Q: What is the target?

A: It is the phosphocarrier protein HPr from Bacteroidota, possibly just one domain of it. The binder is a 94-residue helical minibinder.

Q: These are the starting sequences.

Target: MISKDYVIYSAAGIHARPATALIKLAKTYQSVISLKKGDKTVRLNSMLNILAMATQAGDTLTVLVEGPDETEAAAAIDTFFTEQLKNL

Binder: SRERVRRFEDRLADVYDLAVEERRRVPHDPEASRELRRILRQLMYIFEALLALEESADGPDSEEDRRLLRRLERELSRVERRLRRIIRRDRRRQ

Structure prediction before any mutation:
């Protein structure tokens, strides 16, 4: 299992367009990918799960990745949070 | 086609973000808030259906998938019209 924290810098947080992109990215891997904020942990398999996290700028999200391709999946998620979220 | 699905997804995301913004503008209007919660819930169901369609082994070109996409397009149009009525009503009150 791979776990990494990300601070959200976008003023909008995770809105509909980046949330959709994140779900699509997660679905290309065999590993189970989850988001955690505080005491809430949700799977990256539903728009309801992601938007219910109510992320805002300044929030810290923990990404949890576990499965046969977890290294590749975690690397793709890292790119999403560090490079692509700011541009969405 | 994939292009039609992608255009629909972009439109859906735009309508969702517009609904979120309008909810932020009317936090003390209970009727508008209830309407906007219902709209956001409907948009979420449309998102879930679209994501399921994109996962289909037949892809968006199957007859069943084309019918589903057309239904989702009609649903989004109805929701967008309701949302824009709420927005126009709110602007008149300012």

Where do they meet?

A: The site is mostly helical, taking in the target's A16, R17, T20, I23, K24, K27, M47, L48 and L51, plus H15 in a loop. It sets positive charges beside a nonpolar patch, and the binder faces it with helices 1 and 2. Every structure and binding outcome here is computed, and none is measured.

Q: The starting binder is the baseline. Its Y16, in helix 1, packs against the target's A16 and L51, and its E55, in helix 2, forms a salt bridge with the target's K27. Does predicted binding survive Y16R/E55D intact?

A: No, it weakens, and no reliable pose emerges. Arginine puts a charge where a ring met nonpolar side chains, which may be costly, though the shorter acid could contribute.

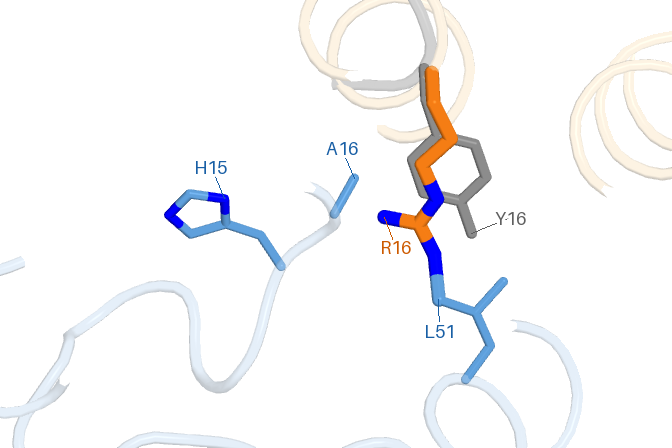
Y16R beside the target's H15, A16 and L51, with the old side chain gray, the new one orange and target residues blue. Dashes in these pictures mark polar contacts in a single prediction; some don't hold up in repeat predictions, and the text doesn't count them.

Q: Binder D10 makes a backbone hydrogen bond with the target's R17, and F47 rests on the target's A16 and M47. Would skipping D10E/F47L mean missing a better binder?

A: No, predicted binding declines, and the placement is uncertain. Leucine may cover the nonpolar patch less fully, or the longer acid may fit poorly.

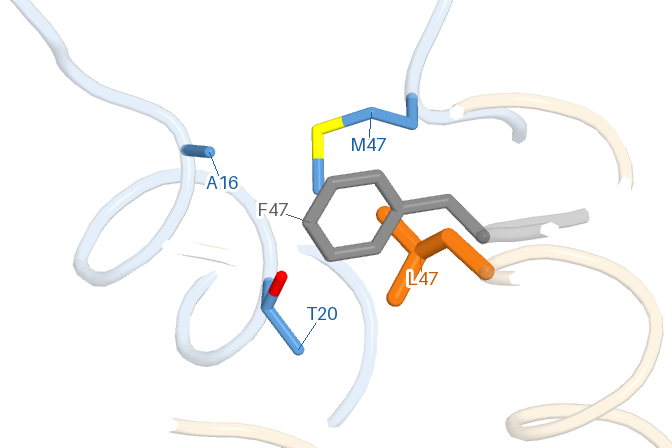
F47L with the target's A16, T20 and M47.

Q: In helix 2, binder L51 leans on the target's K24, and E54 pairs with that lysine's charge. In which direction does L51V/E54D push predicted binding?

A: Downward, with no dependable pose. Both side chains get shorter and may fall short of K24, and valine also suits a helix less well.

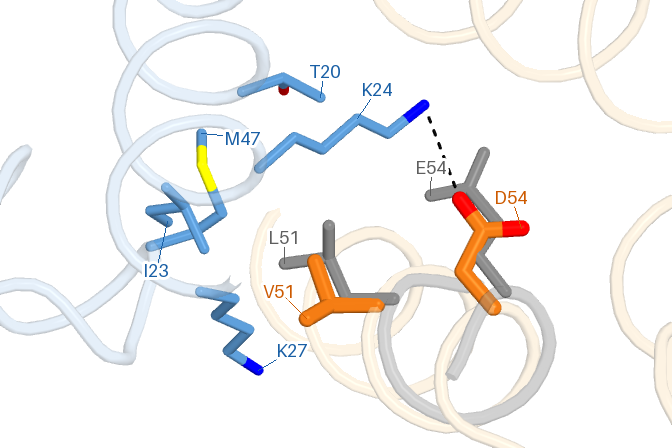
L51V/E54D with the target's T20, I23, K24, K27 and M47.

Q: Binder E9 forms a salt bridge with the target's K24, and A13 sits against the target's R17. True or false: E9Q/A13F is predicted to bind less tightly than the baseline.

A: False; it is roughly equal, and the baseline stays. Q9 hydrogen-bonds to K24 and F13 spreads over the target's A16, R17 and T20, while binder D10 loses its backbone bond with R17. The added packing may offset the lost polar interactions.

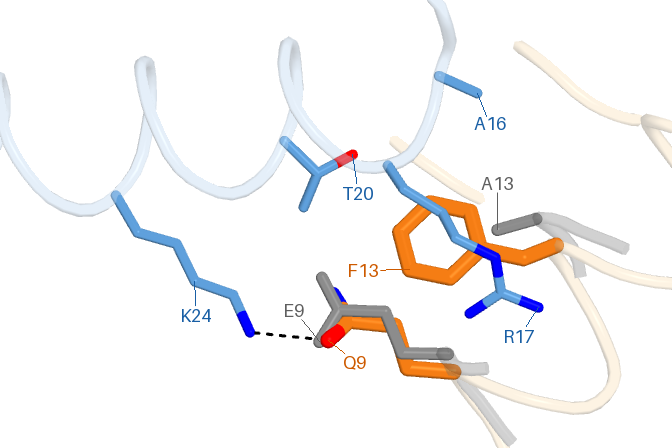
E9Q/A13F with the target's A16, R17, T20 and K24.

Q: Y16R/E55F replaces the binder's ring on target A16 and L51, and its acid on target K27. Is it expected to bind less well than the baseline?

A: Yes, less well, and without a trustworthy pose. Both Y16R designs fare badly, which casts suspicion on arginine, but this one also gives up the charge facing K27.

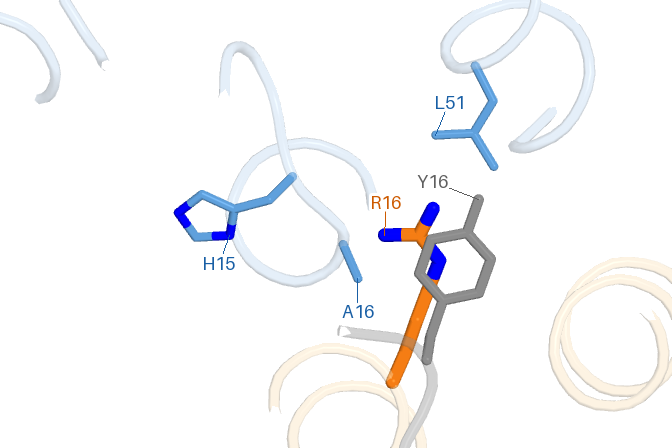
Y16R with the target's H15, A16 and L51.

Q: Binder D17 only grazes the target's H15 and A16, while E55 pairs with target K27. Does modelled binding hold up under D17F/E55S?

A: No, it weakens, and the complex is poorly defined. A bulky ring may crowd the area around H15, and serine cannot form a salt bridge.

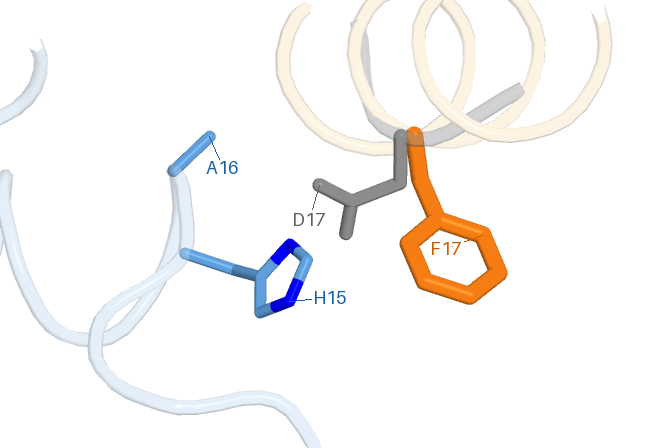
D17F, laid onto the earlier design's pose, with the target's H15 and A16.

Q: D10E/D17N alters the binder's backbone bond with target R17 and its light touch on target H15 and A16. Would leaving it out forfeit a better binder?

A: No, binding is predicted to decline, with no convincing pose. The changes are modest, so acid length at binder position 10 or charge at 17 may matter.

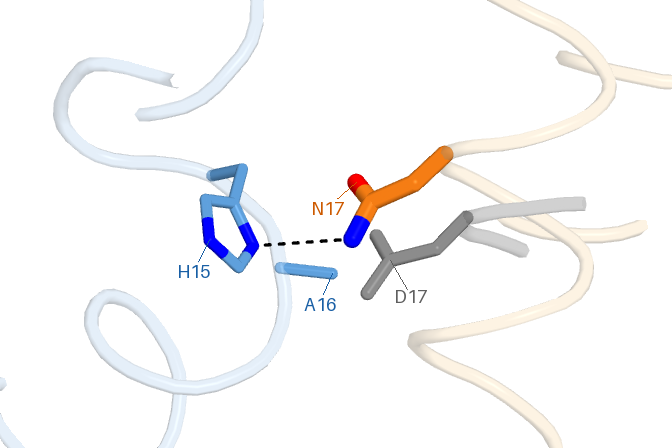
D17N with the target's H15 and A16.

Q: Binder E9 and L51 both meet the target's K24, by salt bridge and by packing. Which way does E9L/L51F move predicted binding?

A: Sharply upward, and it becomes the baseline. L9 lies against the target's T20 and K24, and F51 reaches the target's I23 and M47. Binder A13 and D17 now pack on target A16, and D17 hydrogen-bonds to target H15.

Binder D10 loses its backbone bond with target R17 but has a salt bridge to it. Binder M44 leaves target L51, and binder F47 leaves target A16. Better nonpolar coverage probably outweighs the losses, though neither mutation can be credited alone.

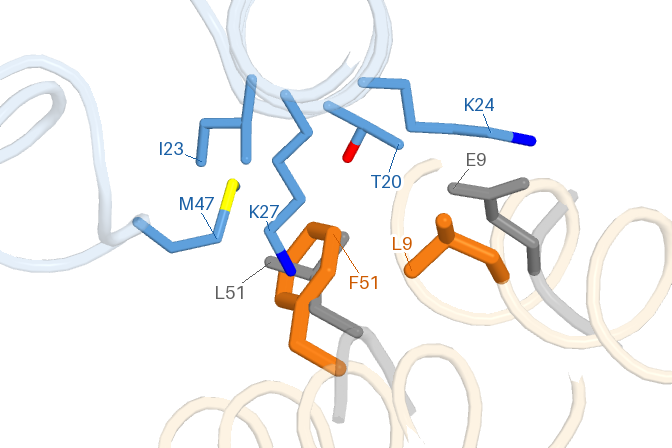
E9L/L51F with the target's T20, I23, K24, K27 and M47.

Q: Binder D10 now pairs with the target's R17, and E48 has no lasting contact. True or false: D10Q/E48D binds less tightly than this baseline in the predictions.

A: True, far less tightly. Q10 still hydrogen-bonds to R17, D48 touches target S46, and binder R24 meets target A12. However, binder L9 leaves target K24, and binder D17 loses its hydrogen bonds to the target's H15 and R17 backbone. Losing a charge pair and loosening helix 1 could explain the drop.

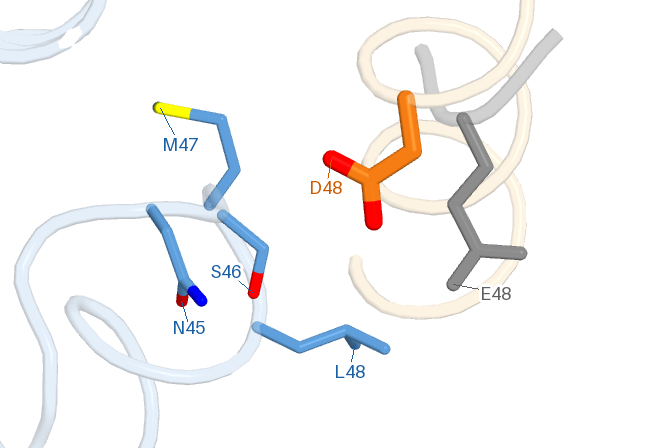
E48D with the target's N45, S46, M47 and L48.

Q: Binder Y16 still covers the target's A16 and L51, and E55 pairs with target K27. Is Y16A/E55D predicted to bind less well?

A: Yes, less well. The new alanine scarcely brushes target A16, while D55 keeps the salt bridge. The missing ring is the likelier cause, although it is not isolated.

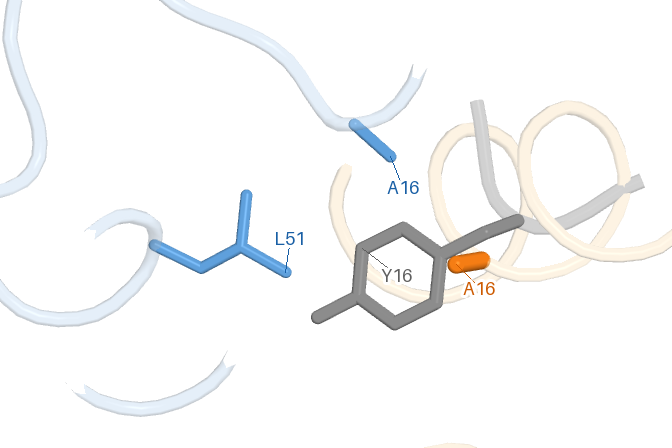
Y16A with the target's A16 and L51.

Q: Binder R6 just skims the target's K24. Binder D17 hydrogen-bonds to the target's H15 and the backbone of A16 and R17. Does predicted binding come through R6K/D17H intact?

A: No, it weakens greatly, and no reliable pose remains. A small carboxylate suits backbone NH groups at the start of a target helix, and histidine probably cannot take its place.

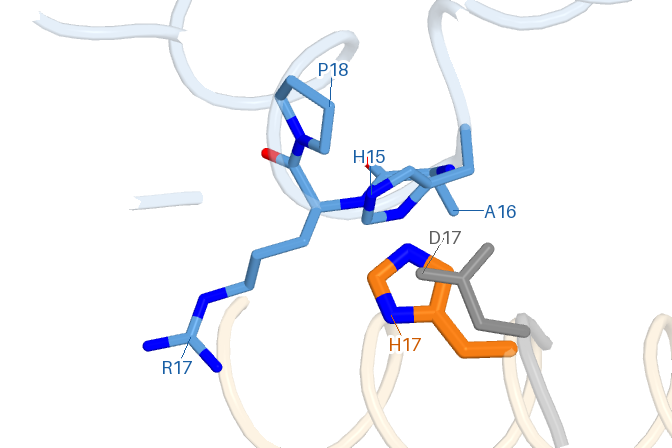
D17H, laid onto the earlier design's pose, with the target's H15, A16, R17 and P18.

Q: Binder A13 nestles against the target's A16 and R17, and E55 pairs with target K27. Would passing over A13Y/E55D mean missing a better binder?

A: No, predicted binding falls steeply, leaving the pose uncertain. Tyrosine may crowd this spot. Phenylalanine is tolerated in E9Q/A13F on the starting binder, so any crowding would depend on the surrounding fit or the added hydroxyl.

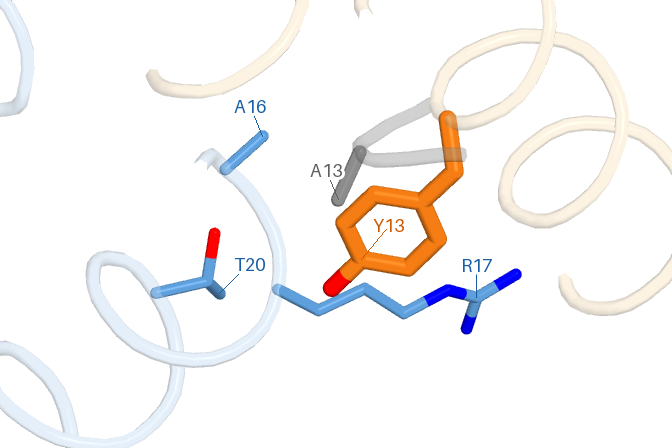
A13Y with the target's A16, R17 and T20.

Q: Binder L9 packs on the target's T20 and K24, and D10 pairs with target R17. Where does L9K/D10E send predicted binding?

A: Far downward, with no credible placement. Lysine brings a positive charge next to K24, so repulsion is plausible. D10E also recurs in weaker designs and may share the blame.

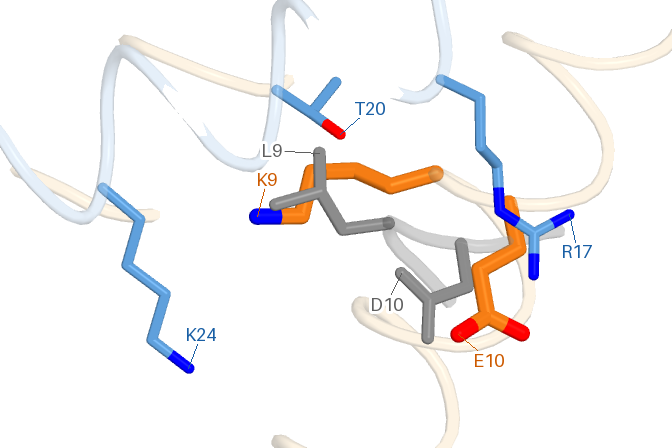
L9K/D10E with the target's R17, T20 and K24.

Q: D17S/E55I changes the binder's acids facing target H15 and the nearby backbone, and target K27. True or false: its expected binding is weaker than the baseline's.

A: True, much weaker, and the pose is unresolved. Serine probably cannot reproduce aspartate's hydrogen bonds, and isoleucine offers K27 no charge.

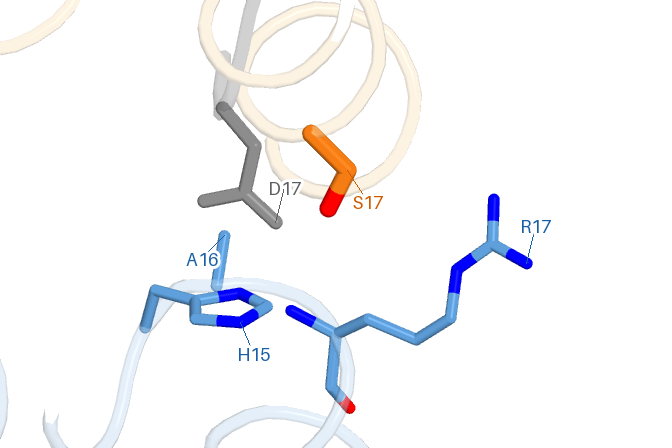
D17S with the target's H15, A16 and R17.

Q: Binder R41, in helix 2, has no stable target contact, while E55 pairs with target K27. Does R41L/E55D bind less well in the predictions?

A: Yes, less well. L41 makes no stable contact either, and D55 keeps the bridge. Binder F51 picks up target T20, while binder D17 loses its bond to the backbone of target R17. Those shifts do not clearly explain the decline.

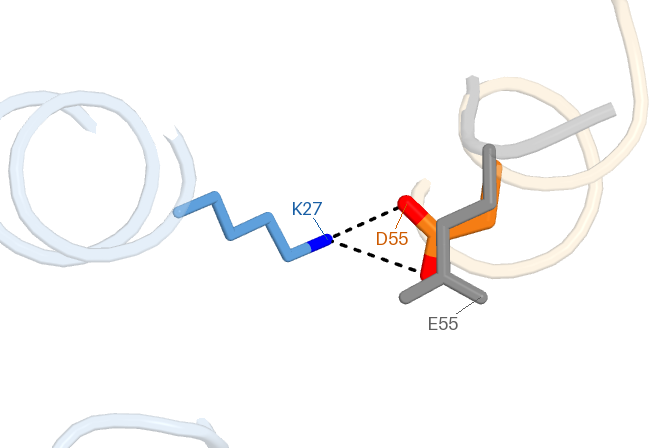
E55D with the target's K27.

Q: Binder E54 now hardly reaches the target's K24, and E55 pairs with target K27. Does predicted binding survive E54D/E55D intact?

A: Yes, and it improves, making this the baseline. D54 and D55 both form salt bridges with K27. Binder R6 gains packing on K24, while L9 slips off target T20. The neighboring short acids may hold K27 better together, since each otherwise appears only in weaker designs with other partners.

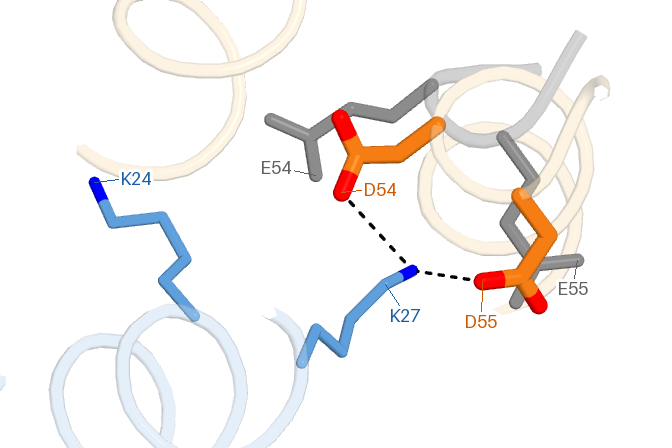
E54D/E55D with the target's K24 and K27.

Q: Binder A13 touches the target's A16 and R17, and M44 lies on the target's M47 and L48. Would setting aside A13D/M44Y cost a better binder?

A: No, modelled binding drops heavily, with no dependable pose. Aspartate may bury a charge in a snug spot, and rigid tyrosine may fit less well than flexible methionine.

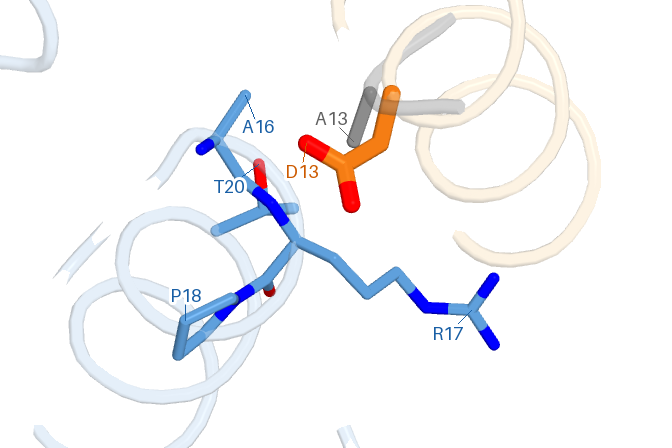
A13D, laid onto the earlier design's pose, with the target's A16, R17, P18 and T20.

Q: Binder D14 forms a salt bridge with the target's R17, and D17 bonds to target H15 and the adjoining backbone. In which direction does D14V/D17E push predicted binding?

A: Steeply downward, and the placement is in doubt. Valine removes a charge pair, and glutamate may be too long for aspartate's hydrogen bonds.

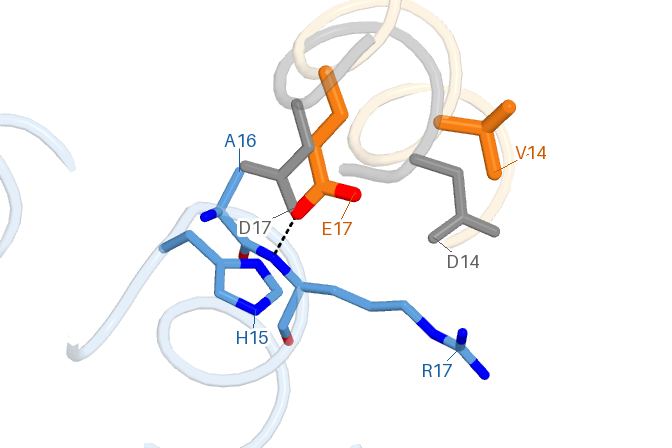
D14V/D17E with the target's H15, A16 and R17.

Q: Neither binder E22, in helix 1, nor V79, in helix 3, keeps in contact with the target. True or false: E22L/V79A is predicted to bind less tightly than the baseline.

A: False; it is predicted to bind more tightly and becomes the baseline. Neither new residue makes a steady target contact, so the contacts do not explain the gain. An effect on the binder's own fold is possible.

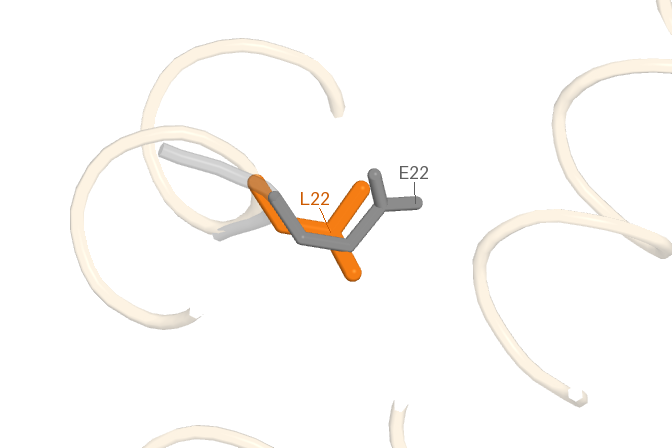
E22L, with no target residue close enough to be drawn.

Q: Which design is best overall?

A: The one carrying E9L/L51F, E54D/E55D and E22L/V79A. It has a confidently modelled interface and is predicted to bind far better than the start.

Final binder: SRERVRRFLDRLADVYDLAVELRRRVPHDPEASRELRRILRQLMYIFEALFALDDSADGPDSEEDRRLLRRLERELSRAERRLRRIIRRDRRRQ

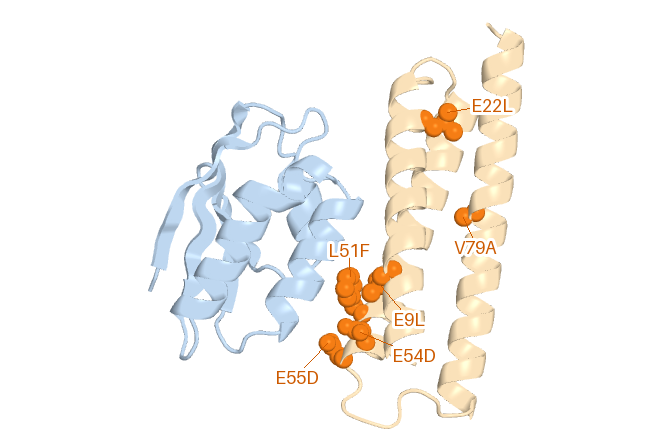
The whole final complex, with the target pale blue, the binder pale orange and side chains that differ from the start as orange spheres.

Q: What does this target want from a binder?

A: The predictions favor nonpolar packing bordered by short acids. In helix 1, that means binder L9 along target K24, a small A13 against target A16 and R17, and the Y16 ring over target A16 and L51. In helix 2, binder M44, F47 and F51 gather around target M47, with M44 extending to target L48 and F51 to target I23.

Among the binder's acids, they favor D17 at target H15 and the adjacent backbone, D14 at target R17, and D54 with D55 at target K27. Binder D10 pairs with target R17 earlier and with target K24 in the final design, where binder R6 also meets K24.

They disfavor positive charges at binder positions 9 and 16, shrinking the rings at 16 and 47, tyrosine or aspartate at 13, lengthening or neutralizing D10, stripping the charge from 14 or 55, and every replacement tried for D17. Because the mutations all come in pairs, these preferences remain inferences about individual positions.